Side-chain requirements of a minibinder against an Asp23/Gls24 family protein

An exposed strand flanked by nonpolar side chains poses a double chemical problem. A partner must replace the water around the backbone with well-aligned hydrogen bonds, while also fitting the uneven hydrophobic surface alongside. The site considered here belongs to an Asp23/Gls24 family envelope stress response protein from Bacillota, and its partner is a 72-residue minibinder.

The target sequence is MSKEILNELNSGTVHITEEVLISIATVETSRIQGVSVIPAGVVELFSTKHLNRDIEVNIDENNVYMTIKVSVEYGINLIKVSQEIQNSVKERIETMTGLNVNEINVIISNVVVPKEVKENSK

The starting binder sequence is SPNAIEALLNPDGPTFVVPSGQLSPEDLEEFIRNLRRAYERRARRLEEEGRPEEAEEARRWYEEQLRAAEAQ

In silico complex, binder last:
Amino acid sequence: MSKEILNELNSGTVHITEEVLISIATVETSRIQGVSVIPAGVVELFSTKHLNRDIEVNIDENNVYMTIKVSVEYGINLIKVSQEIQNSVKERIETMTGLNVNEINVIISNVVVPKEVKENSK
Amino acid sequence: SPNAIEALLNPDGPTFVVPSGQLSPEDLEEFIRNLRRAYERRARRLEEEGRPEEAEEARRWYEEQLRAAEAQ
């Protein structure tokens, strides 16, 4: 597993760091209007592990590599919102942890349109 | 409600990937190709379902995304 990178005083240190990074990325991404980060499996939402499979993290020494899958509301500029996600998550992680965020890739797996056709029914 | 949300992307088709850093011309071409594919498939489906007003809206959305991508 990832035990070879646990060269500090604690094998749990690296695991906790990944969970923290996923939590930061989830919160920062979710604050952006019209963007959501939702795990693919409902069962993973009830696990105590960091099972948000929409966010993948790899840490190599002090460097963070991340992939964030999102759904985006129709009408939003896909490239610009993705860059906003990248900038916000990078800045927050680096400020809170001191790690170097080397890469954040954003994958837009869905663009959604709210439908409102119920108001004409009686 | 499943009927209140309609995805514009093909469930089996490509997604949009926005790499870290500045988009290379190659990354931008890939993004535009996937954008066009997603739009064309959705527009065809809407026309076949007799929803031309929504197909026109999908075209306008696609053109806005394309302009934004080319401004990169």
């Amino acid at each position: 597993m990832s035990k070879e990178i646990l060269n500090e005083l604690n094998s749990g240190t690296v695991h906790i760091t990944e969970e923290v990074l996923i939590s930061i990325a989830t919160v920062e991404t979710s604050r952006i209007q019209g963007v959501s980060v939702i795990p693919a499996g409902v069962v993973e939402l009830f696990s105590t592990k960091h099972l948000n499979r929409d966010i993948e993290v790899n840490i190599d020494e002090n460097n963070v590599y991340m992939t964030i899958k999102v759904s985006v509301e129709y009408g939003i500029n896909l490239i610009k919102v993705s860059q906003e996600i990248q900038n916000s998550v990078k800045e927050r992680i680096e400020t809170m942890t001191g790690l170097n965020v080397n890469e954040i890739n954003v994958i837009i797996s869905n663009v959604v349109v709210p439908k409102e056709v119920k108001e004409n029914s009686k | 409600s499943p009927n209140a949300i309609e995805a514009l992307l093909n469930p089996d088709g490509p997604t949009f990937v926005v790499p870290s850093g500045q988009l290379s011309p190659e990354d931008l071409e890939e993004f535009i190709r996937n954008l066009r594919r997603a739009y064309e498939r959705r527009a065809r489906r809407l026309e076949e379902e007799g929803r031309p007003e929504e197909a026109e809206e999908a075209r306008r959305w696609y053109e806005e995304q394309l302009r934004a991508a080319e401004a990169q």

All structures and outcomes described here are computational predictions, untested by experiment. In the starting complex, a short binder strand pairs with target Val106 and Ile108, the binder's amino-terminal loop follows target residues 109 to 115, and its helices meet target Tyr74, Leu78 and Ile79. Each variant is made from, and compared with, the best design so far, termed the incumbent. Substitutions are always in the binder.

The first substitution, Val18Ile, alters a strand residue that rests against target Ser82 and forms backbone hydrogen bonds to Val106 and Gln86. Compared with the starting design, the variant shows a predicted gain in affinity and becomes the incumbent. Isoleucine keeps the same contacts, so these do not explain the gain, although its extra carbon may fill space while preserving the β-branching that suits a strand.

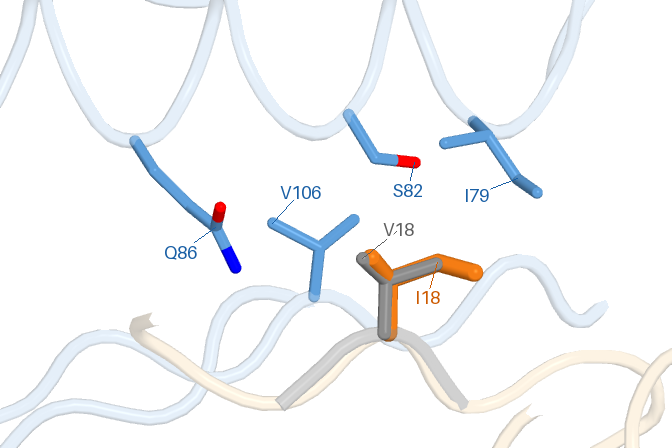
Val18Ile, with the old side chain in gray, the new one in orange, and target Ile79, Ser82, Gln86 and Val106 in blue. Only one of the repeated predictions is pictured each time, with dashes for its possible hydrogen bonds; some don't hold up in repeat predictions, and the text doesn't count them.

Glu6Trp, Leu8Tyr and Leu9Ser change loop residues that graze target Val113 or Asn110, while Phe31Trp enlarges a ring lying against target Leu78 and Ile79. Taken together, they are expected to make binding far less tight. No reliable complex emerges. The larger rings may crowd the interface, but no single substitution can be blamed.

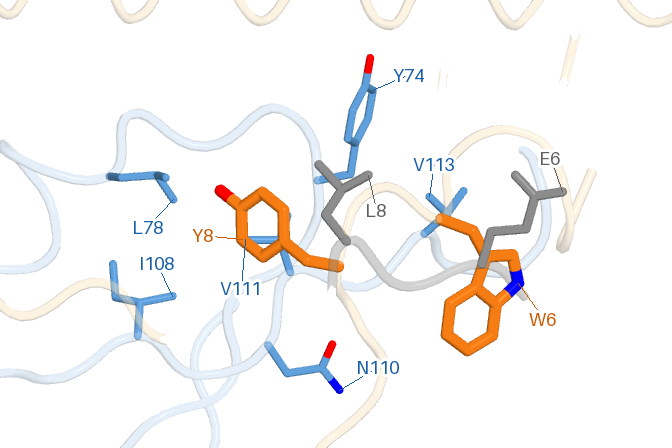
Glu6Trp and Leu8Tyr, superimposed on the earlier pose, near target Tyr74, Asn110, Val111 and Val113.

Thr15Pro replaces the loop residue just before the binder strand, which touches target Ser109. The model expects binding to fall. Proline lies against target Ile107 instead, an exchange that does not by itself explain the loss. Because proline restricts the backbone, its effect may depend on how the surrounding loop sits.

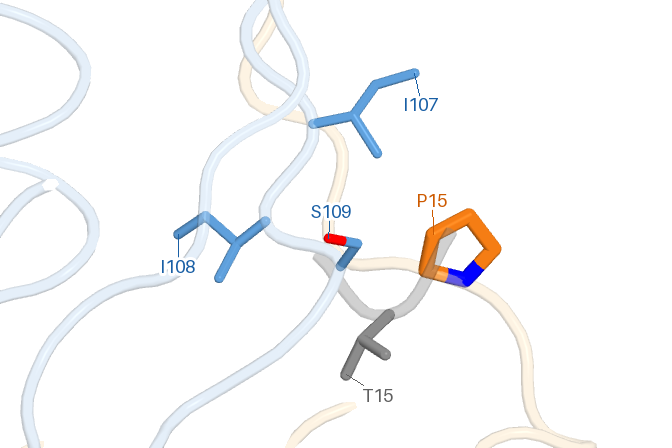
Thr15Pro beside target Ile107, Ile108 and Ser109.

Glu6Asn and Glu57Asp shorten a loop residue that brushes target Val113 and a second-helix residue that brushes target Tyr74. Against the incumbent, predicted binding is equivalent, and neither is retained. Binder Asn6 settles against target Asn110, apparently to little net benefit.

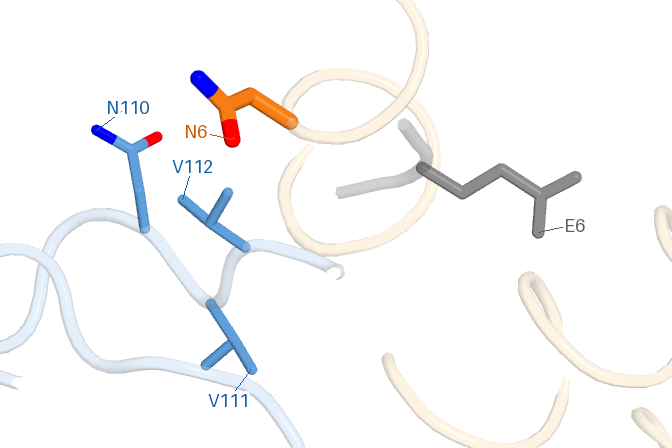
Glu6Asn near target Asn110, Val111 and Val112, with the old binder superimposed on the new pose.

Glu57Asp is next paired with Glu49Ala, at a first-helix position with no persistent target contact. Relative to the incumbent, computed affinity is essentially unchanged, and the incumbent stands. The backbone of binder Asp57 hydrogen-bonds to target Tyr74. Both variants containing this aspartate suggest that side-chain length matters little there.

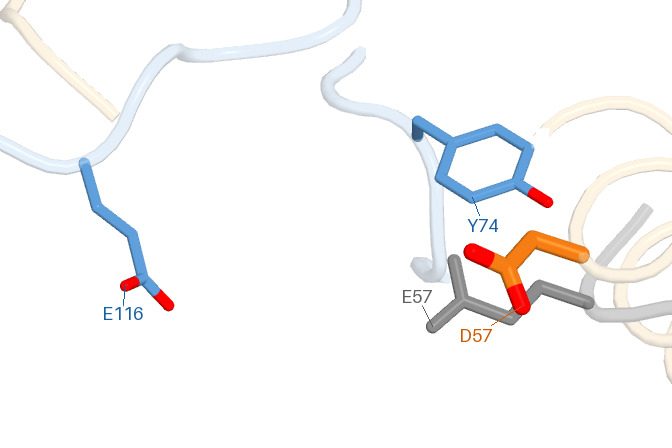
Glu57Asp with target Tyr74 and Glu116.

Leu23Gln places an amide in the loop after the binder strand, where leucine covers target Ile79. Taken alone, it is predicted to bind much less tightly than the incumbent. The binder can no longer be placed with confidence. Glutamine is similar in size but costly to remove from water, so the position probably needs a nonpolar side chain.

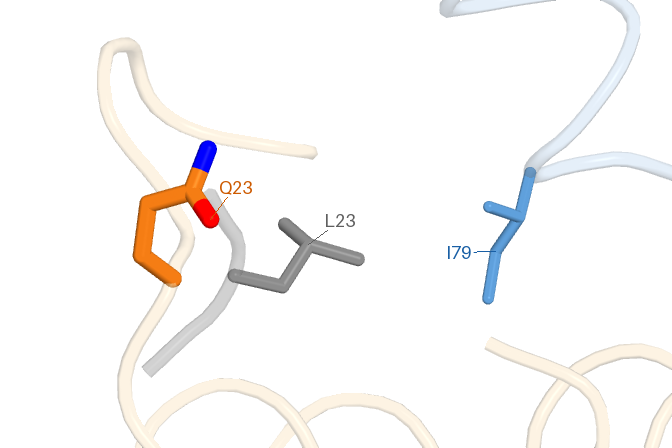
Leu23Gln, superimposed on the earlier pose, beside target Ile79.

Leu28Tyr alters a first-helix residue that only just reaches target Ile79. Here the model expects binding to decline. Tyrosine makes fuller contact with that isoleucine, so the contacts offer no explanation; perhaps accommodating the ring and its hydroxyl costs more than the packing returns.

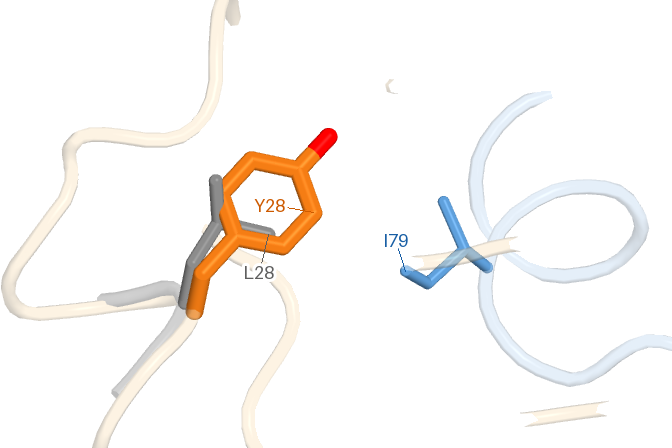
Leu28Tyr beside target Ile79.

Ala58Val and Ala68His enlarge two second-helix residues, the former bonded through its backbone to target Tyr74 and the latter skimming target Asn77. Against the incumbent, modelled binding is far weaker. Binder His68 meets target Asn77, but the pose shifts, position 58 loses its contact, and binder Gln72 loses its hydrogen bond to target Gln83. Added bulk at either position may displace the helix.

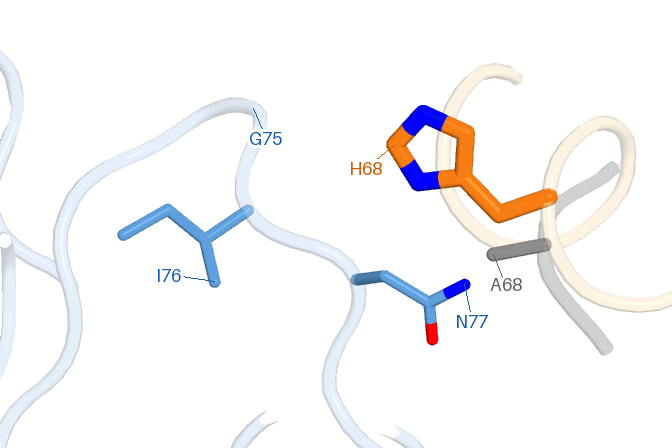
Ala68His near target Gly75, Ile76 and Asn77, with the old binder superimposed on the new pose.

Ala7Ser changes a loop residue lightly touching target Val112, and Phe16Leu changes a strand residue whose ring contacts target Leu78 and Ile108. Compared with the incumbent, this binder gains predicted affinity, and both substitutions are carried forward. Binder Ser7 hydrogen-bonds to target Asn110, while Leu16 keeps the packing and backbone pairing with target Ile108. The pose shifts, and the binder's amino-terminal loop gains contacts with target Ile108, Val112 and Val113. The smaller strand residue may let the loop settle, though this variant cannot separate the two effects.

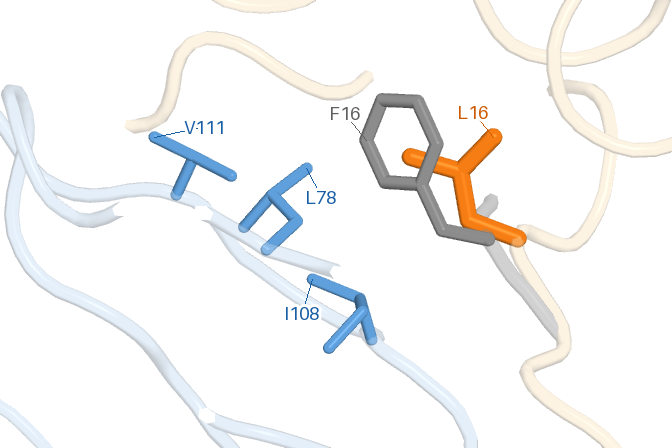
Phe16Leu among target Leu78, Ile108 and Val111.

Ala4Thr, Leu9Ser, Val17Tyr and Ile18Tyr come together. Binder Ala4 grazes target Lys115, and Val17 grazes target Val106 and Ile107. More closely engaged are binder Leu9, against target Ile108, Asn110 and Val111, and binder Ile18, now against target Ile79, Ser82 and Ile108. As a set, the substitutions are predicted to loosen binding greatly. No dependable arrangement is found, plausibly because serine removes nonpolar packing or the tyrosines obstruct strand pairing.

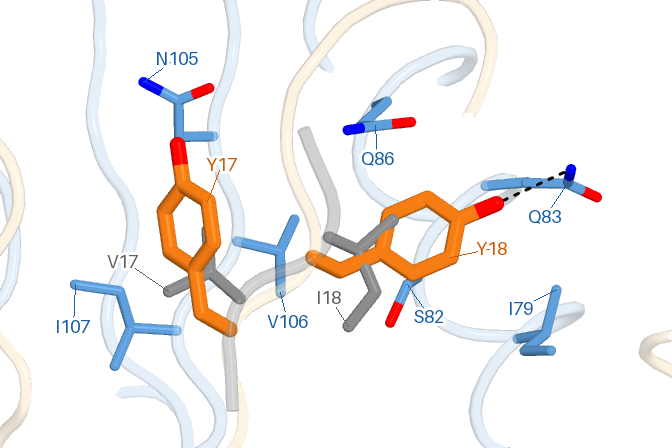
Ile18Tyr and Val17Tyr near target Ile79, Ser82, Gln86, Val106 and Ile107.

Another variant combines Pro2Arg, Ala4Gln, Arg60Trp and Trp61Leu. Of the original residues, only binder Trp61 makes substantial contact, spanning target Tyr74 and Val111. The model expects binding to fall sharply. Binder Leu61 reaches target Tyr74 and Gly75 but not Val111, binder Gln4 pairs with the backbone of target Lys115, and the other two make no lasting contact. Binder Leu23 also leaves target Ile79. Loss of the broad indole ring at position 61 is a plausible cause, but is not isolated.

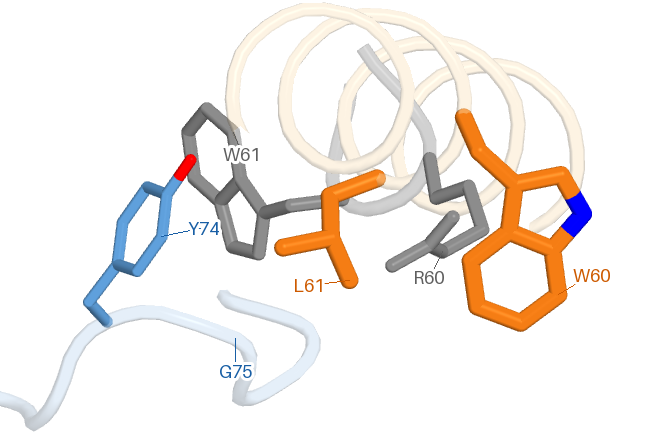
Trp61Leu and Arg60Trp near target Tyr74 and Gly75, with the old binder superimposed on the new pose.

Ile18Pro alters the strand residue whose backbone bonds to target Val106 and Gln86. Set against the incumbent, predicted binding is much weaker. The model finds no convincing pose. Proline lacks an amide hydrogen and fits poorly within a strand, so it probably disrupts the pairing.

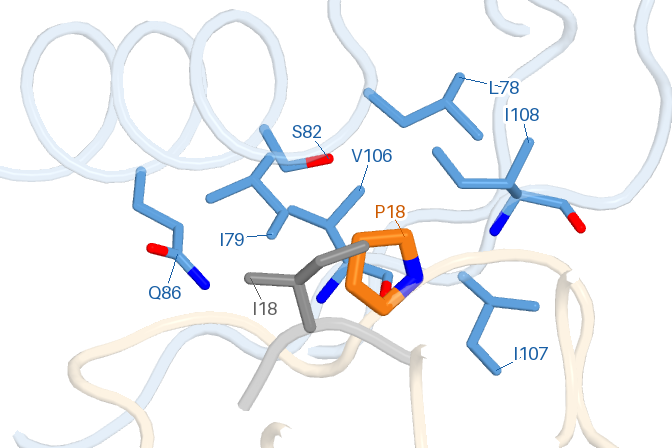
Ile18Pro, superimposed on the earlier pose, near target Ile79, Ser82, Gln86, Val106 and Ile108.

Pro2Leu and Glu54Tyr, at positions without stable target contact, accompany Glu57Met and Gln65Ile. In the incumbent, binder Glu57 forms a salt bridge with target Lys115, while binder Gln65 touches target Leu78 and hydrogen-bonds to its backbone and that of Ile76. This binder shows a large predicted loss of affinity. Its placement is uncertain. Neither methionine nor isoleucine can reproduce those polar interactions, which may contribute.

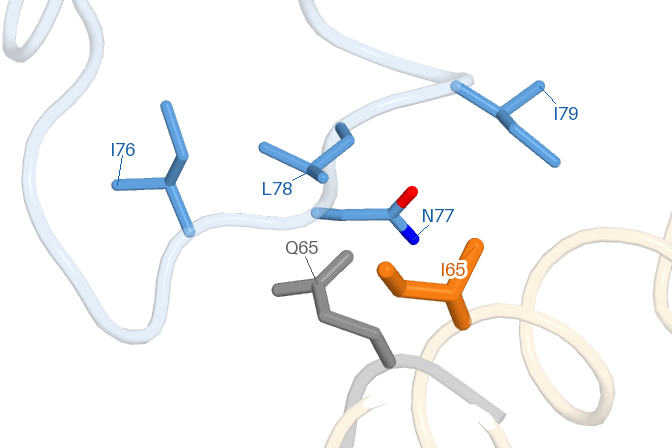
Gln65Ile beside target Ile76, Asn77, Leu78 and Ile79.

Leu8Val, Thr15Pro, Arg42Tyr and Glu48Ala are then combined. Binder Leu8 contacts target Tyr74, Val111 and Val113, binder Thr15 now only brushes target Ile107, and the two first-helix residues have no regular target partner. Taken as a whole, the variant is predicted to bind more tightly, and it becomes the incumbent. Binder Val8 retains target Tyr74 and Val111, binder Tyr42 takes over contact with target Val113, and binder Pro15 rests on target Ile107. Valine and tyrosine may share this nonpolar surface well. Since Thr15Pro alone is unfavorable in the earlier background, either its new setting suits it or the other substitutions outweigh its cost.

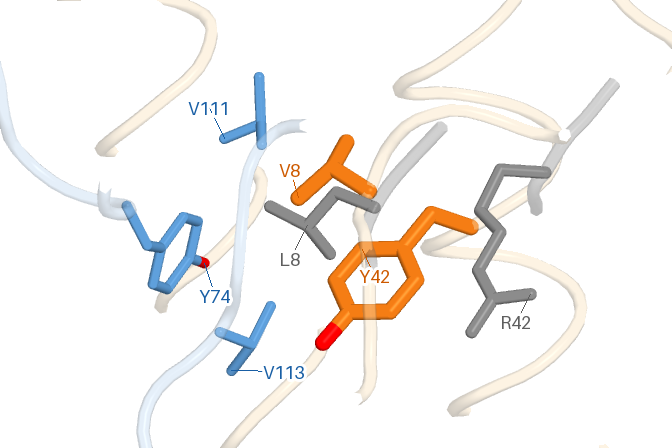
Leu8Val and Arg42Tyr with target Tyr74, Val111 and Val113.

Phe31Met exchanges the ring against target Leu78 and Ile79 for a flexible thioether chain. The model expects binding to drop. Methionine retains only the contact with target Ile79, suggesting that the broader, rigid ring is better at covering both neighbors.

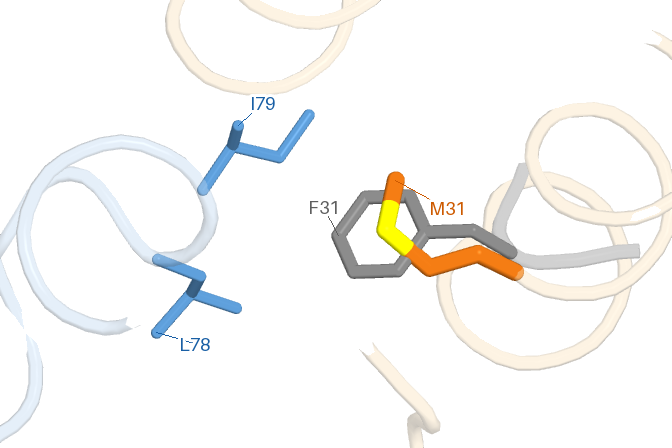
Phe31Met beside target Leu78 and Ile79.

Gln65Arg replaces the second-helix amide that bonds to the backbone of target Ile76 and Leu78. Relative to the incumbent, computed binding is far weaker. Arginine instead bonds to the backbone of target Gly75 and lies along Asn77, while binder Trp61 loses target Leu78 and binder Ser20 loses its backbone pairing with target Ile104. Glutamine can both donate and accept hydrogen bonds, and probably matches this backbone in a way that the longer, donor-only arginine side chain cannot.

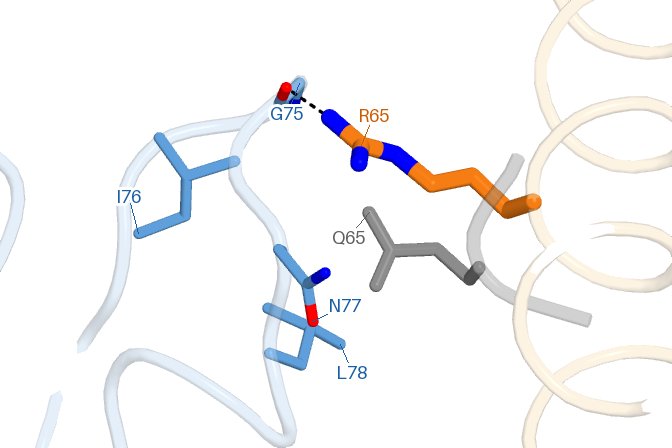
Gln65Arg with target Gly75, Ile76, Asn77 and Leu78.

Ala69Tyr enlarges a second-helix residue at the fringe of target Ile79. Compared with the incumbent, the binder shows a loss of predicted affinity. Tyrosine contacts target Asn77 and Ile79 and bonds to the backbone of Leu78. However, binder Trp61 parts from target Leu78, and binder Gln72 from target Ile79 and Gln83, so the new interactions appear to displace more useful ones.

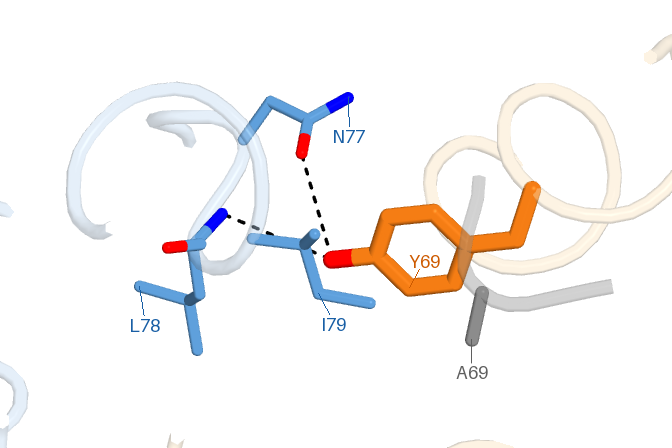
Ala69Tyr near target Asn77, Leu78 and Ile79.

Leu16Phe restores the starting residue at a position whose backbone pairs with target Ile108. Taken alone, this reversion is expected to bind far less tightly. The pairing persists, but the ring adds no packing, and binder Pro15 loses target Ile107. Leucine is therefore preferred in this background, perhaps because the ring no longer fits the shifted pose.

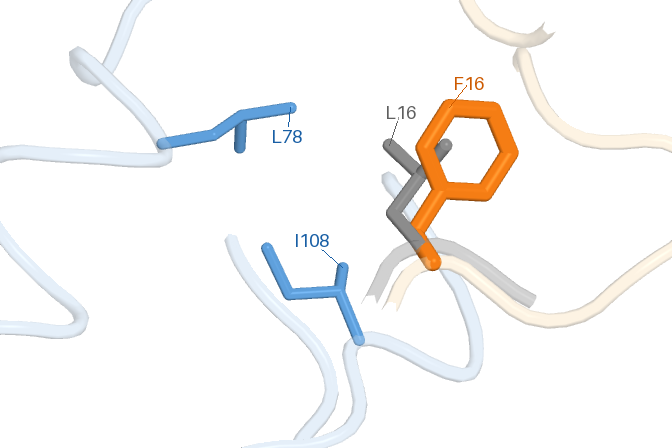
Leu16Phe beside target Leu78 and Ile108.

Ser7Ala, Leu16Phe and Ile18Val restore starting residues alongside Leu23Ala. Binder Ser7 currently bonds to the backbone of target Val111, the two strand residues pair with target Ile108 and Val106, and binder Leu23 covers target Ile79. The model expects binding to fall steeply. Both alanines lose contact, and binder Val18 no longer reaches target Ile108, although binder Phe16 meets target Ile79 and Ile108. The result agrees with the single substitutions at positions 16 and 23, but cannot be apportioned.

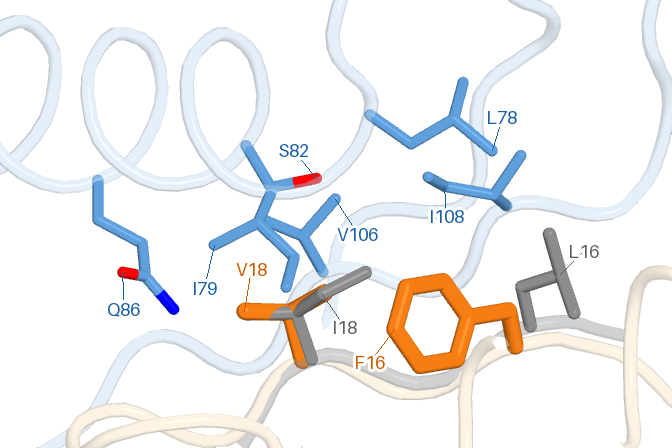
Ile18Val and Leu16Phe among target Leu78, Ile79, Ser82, Gln86, Val106 and Ile108.

The best design overall carries Ala7Ser, Leu8Val, Thr15Pro, Phe16Leu, Val18Ile, Arg42Tyr and Glu48Ala. It is predicted to bind far better than the starting design, and its interface is modelled with confidence.

Its sequence is SPNAIESVLNPDGPPLVIPSGQLSPEDLEEFIRNLRRAYERYARRLEAEGRPEEAEEARRWYEEQLRAAEAQ

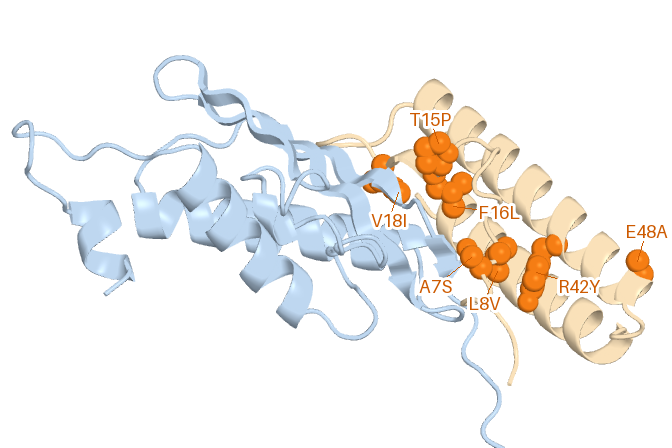
The final complex, with the target in pale blue, the binder in pale orange, and side chains that differ from the start as orange spheres.

For this target, the predictions favor a binder whose backbone pairs with target Ile108, Val106 and Ile104 through positions 16, 18 and 20. Medium-sized aliphatic side chains suit the strand, with leucine preferred to phenylalanine at 16 and isoleucine to valine at 18. Around target Leu78 and Ile79, they favor nonpolar cover from binder Leu23 and Phe31, together with a glutamine at 65 to satisfy the target backbone.

The favored design also spans target Tyr74, Leu78 and Val111 with binder Trp61, and lines the target stretch from Ile108 to Val113 with a small hydrogen-bonding residue at binder position 7, aliphatic residues at 8 and 9, and tyrosine at 42. These preferences are less certain, because they rest on combined substitutions.

The predictions disfavor proline at binder position 18, a polar residue at 23, methionine at 31, arginine at 65, and added bulk at 28, at 69, or at 58 and 68 together. A larger side chain can make new contacts and still lower predicted affinity, so the better prospect is one that fits while leaving the existing hydrogen bonds and packing in place.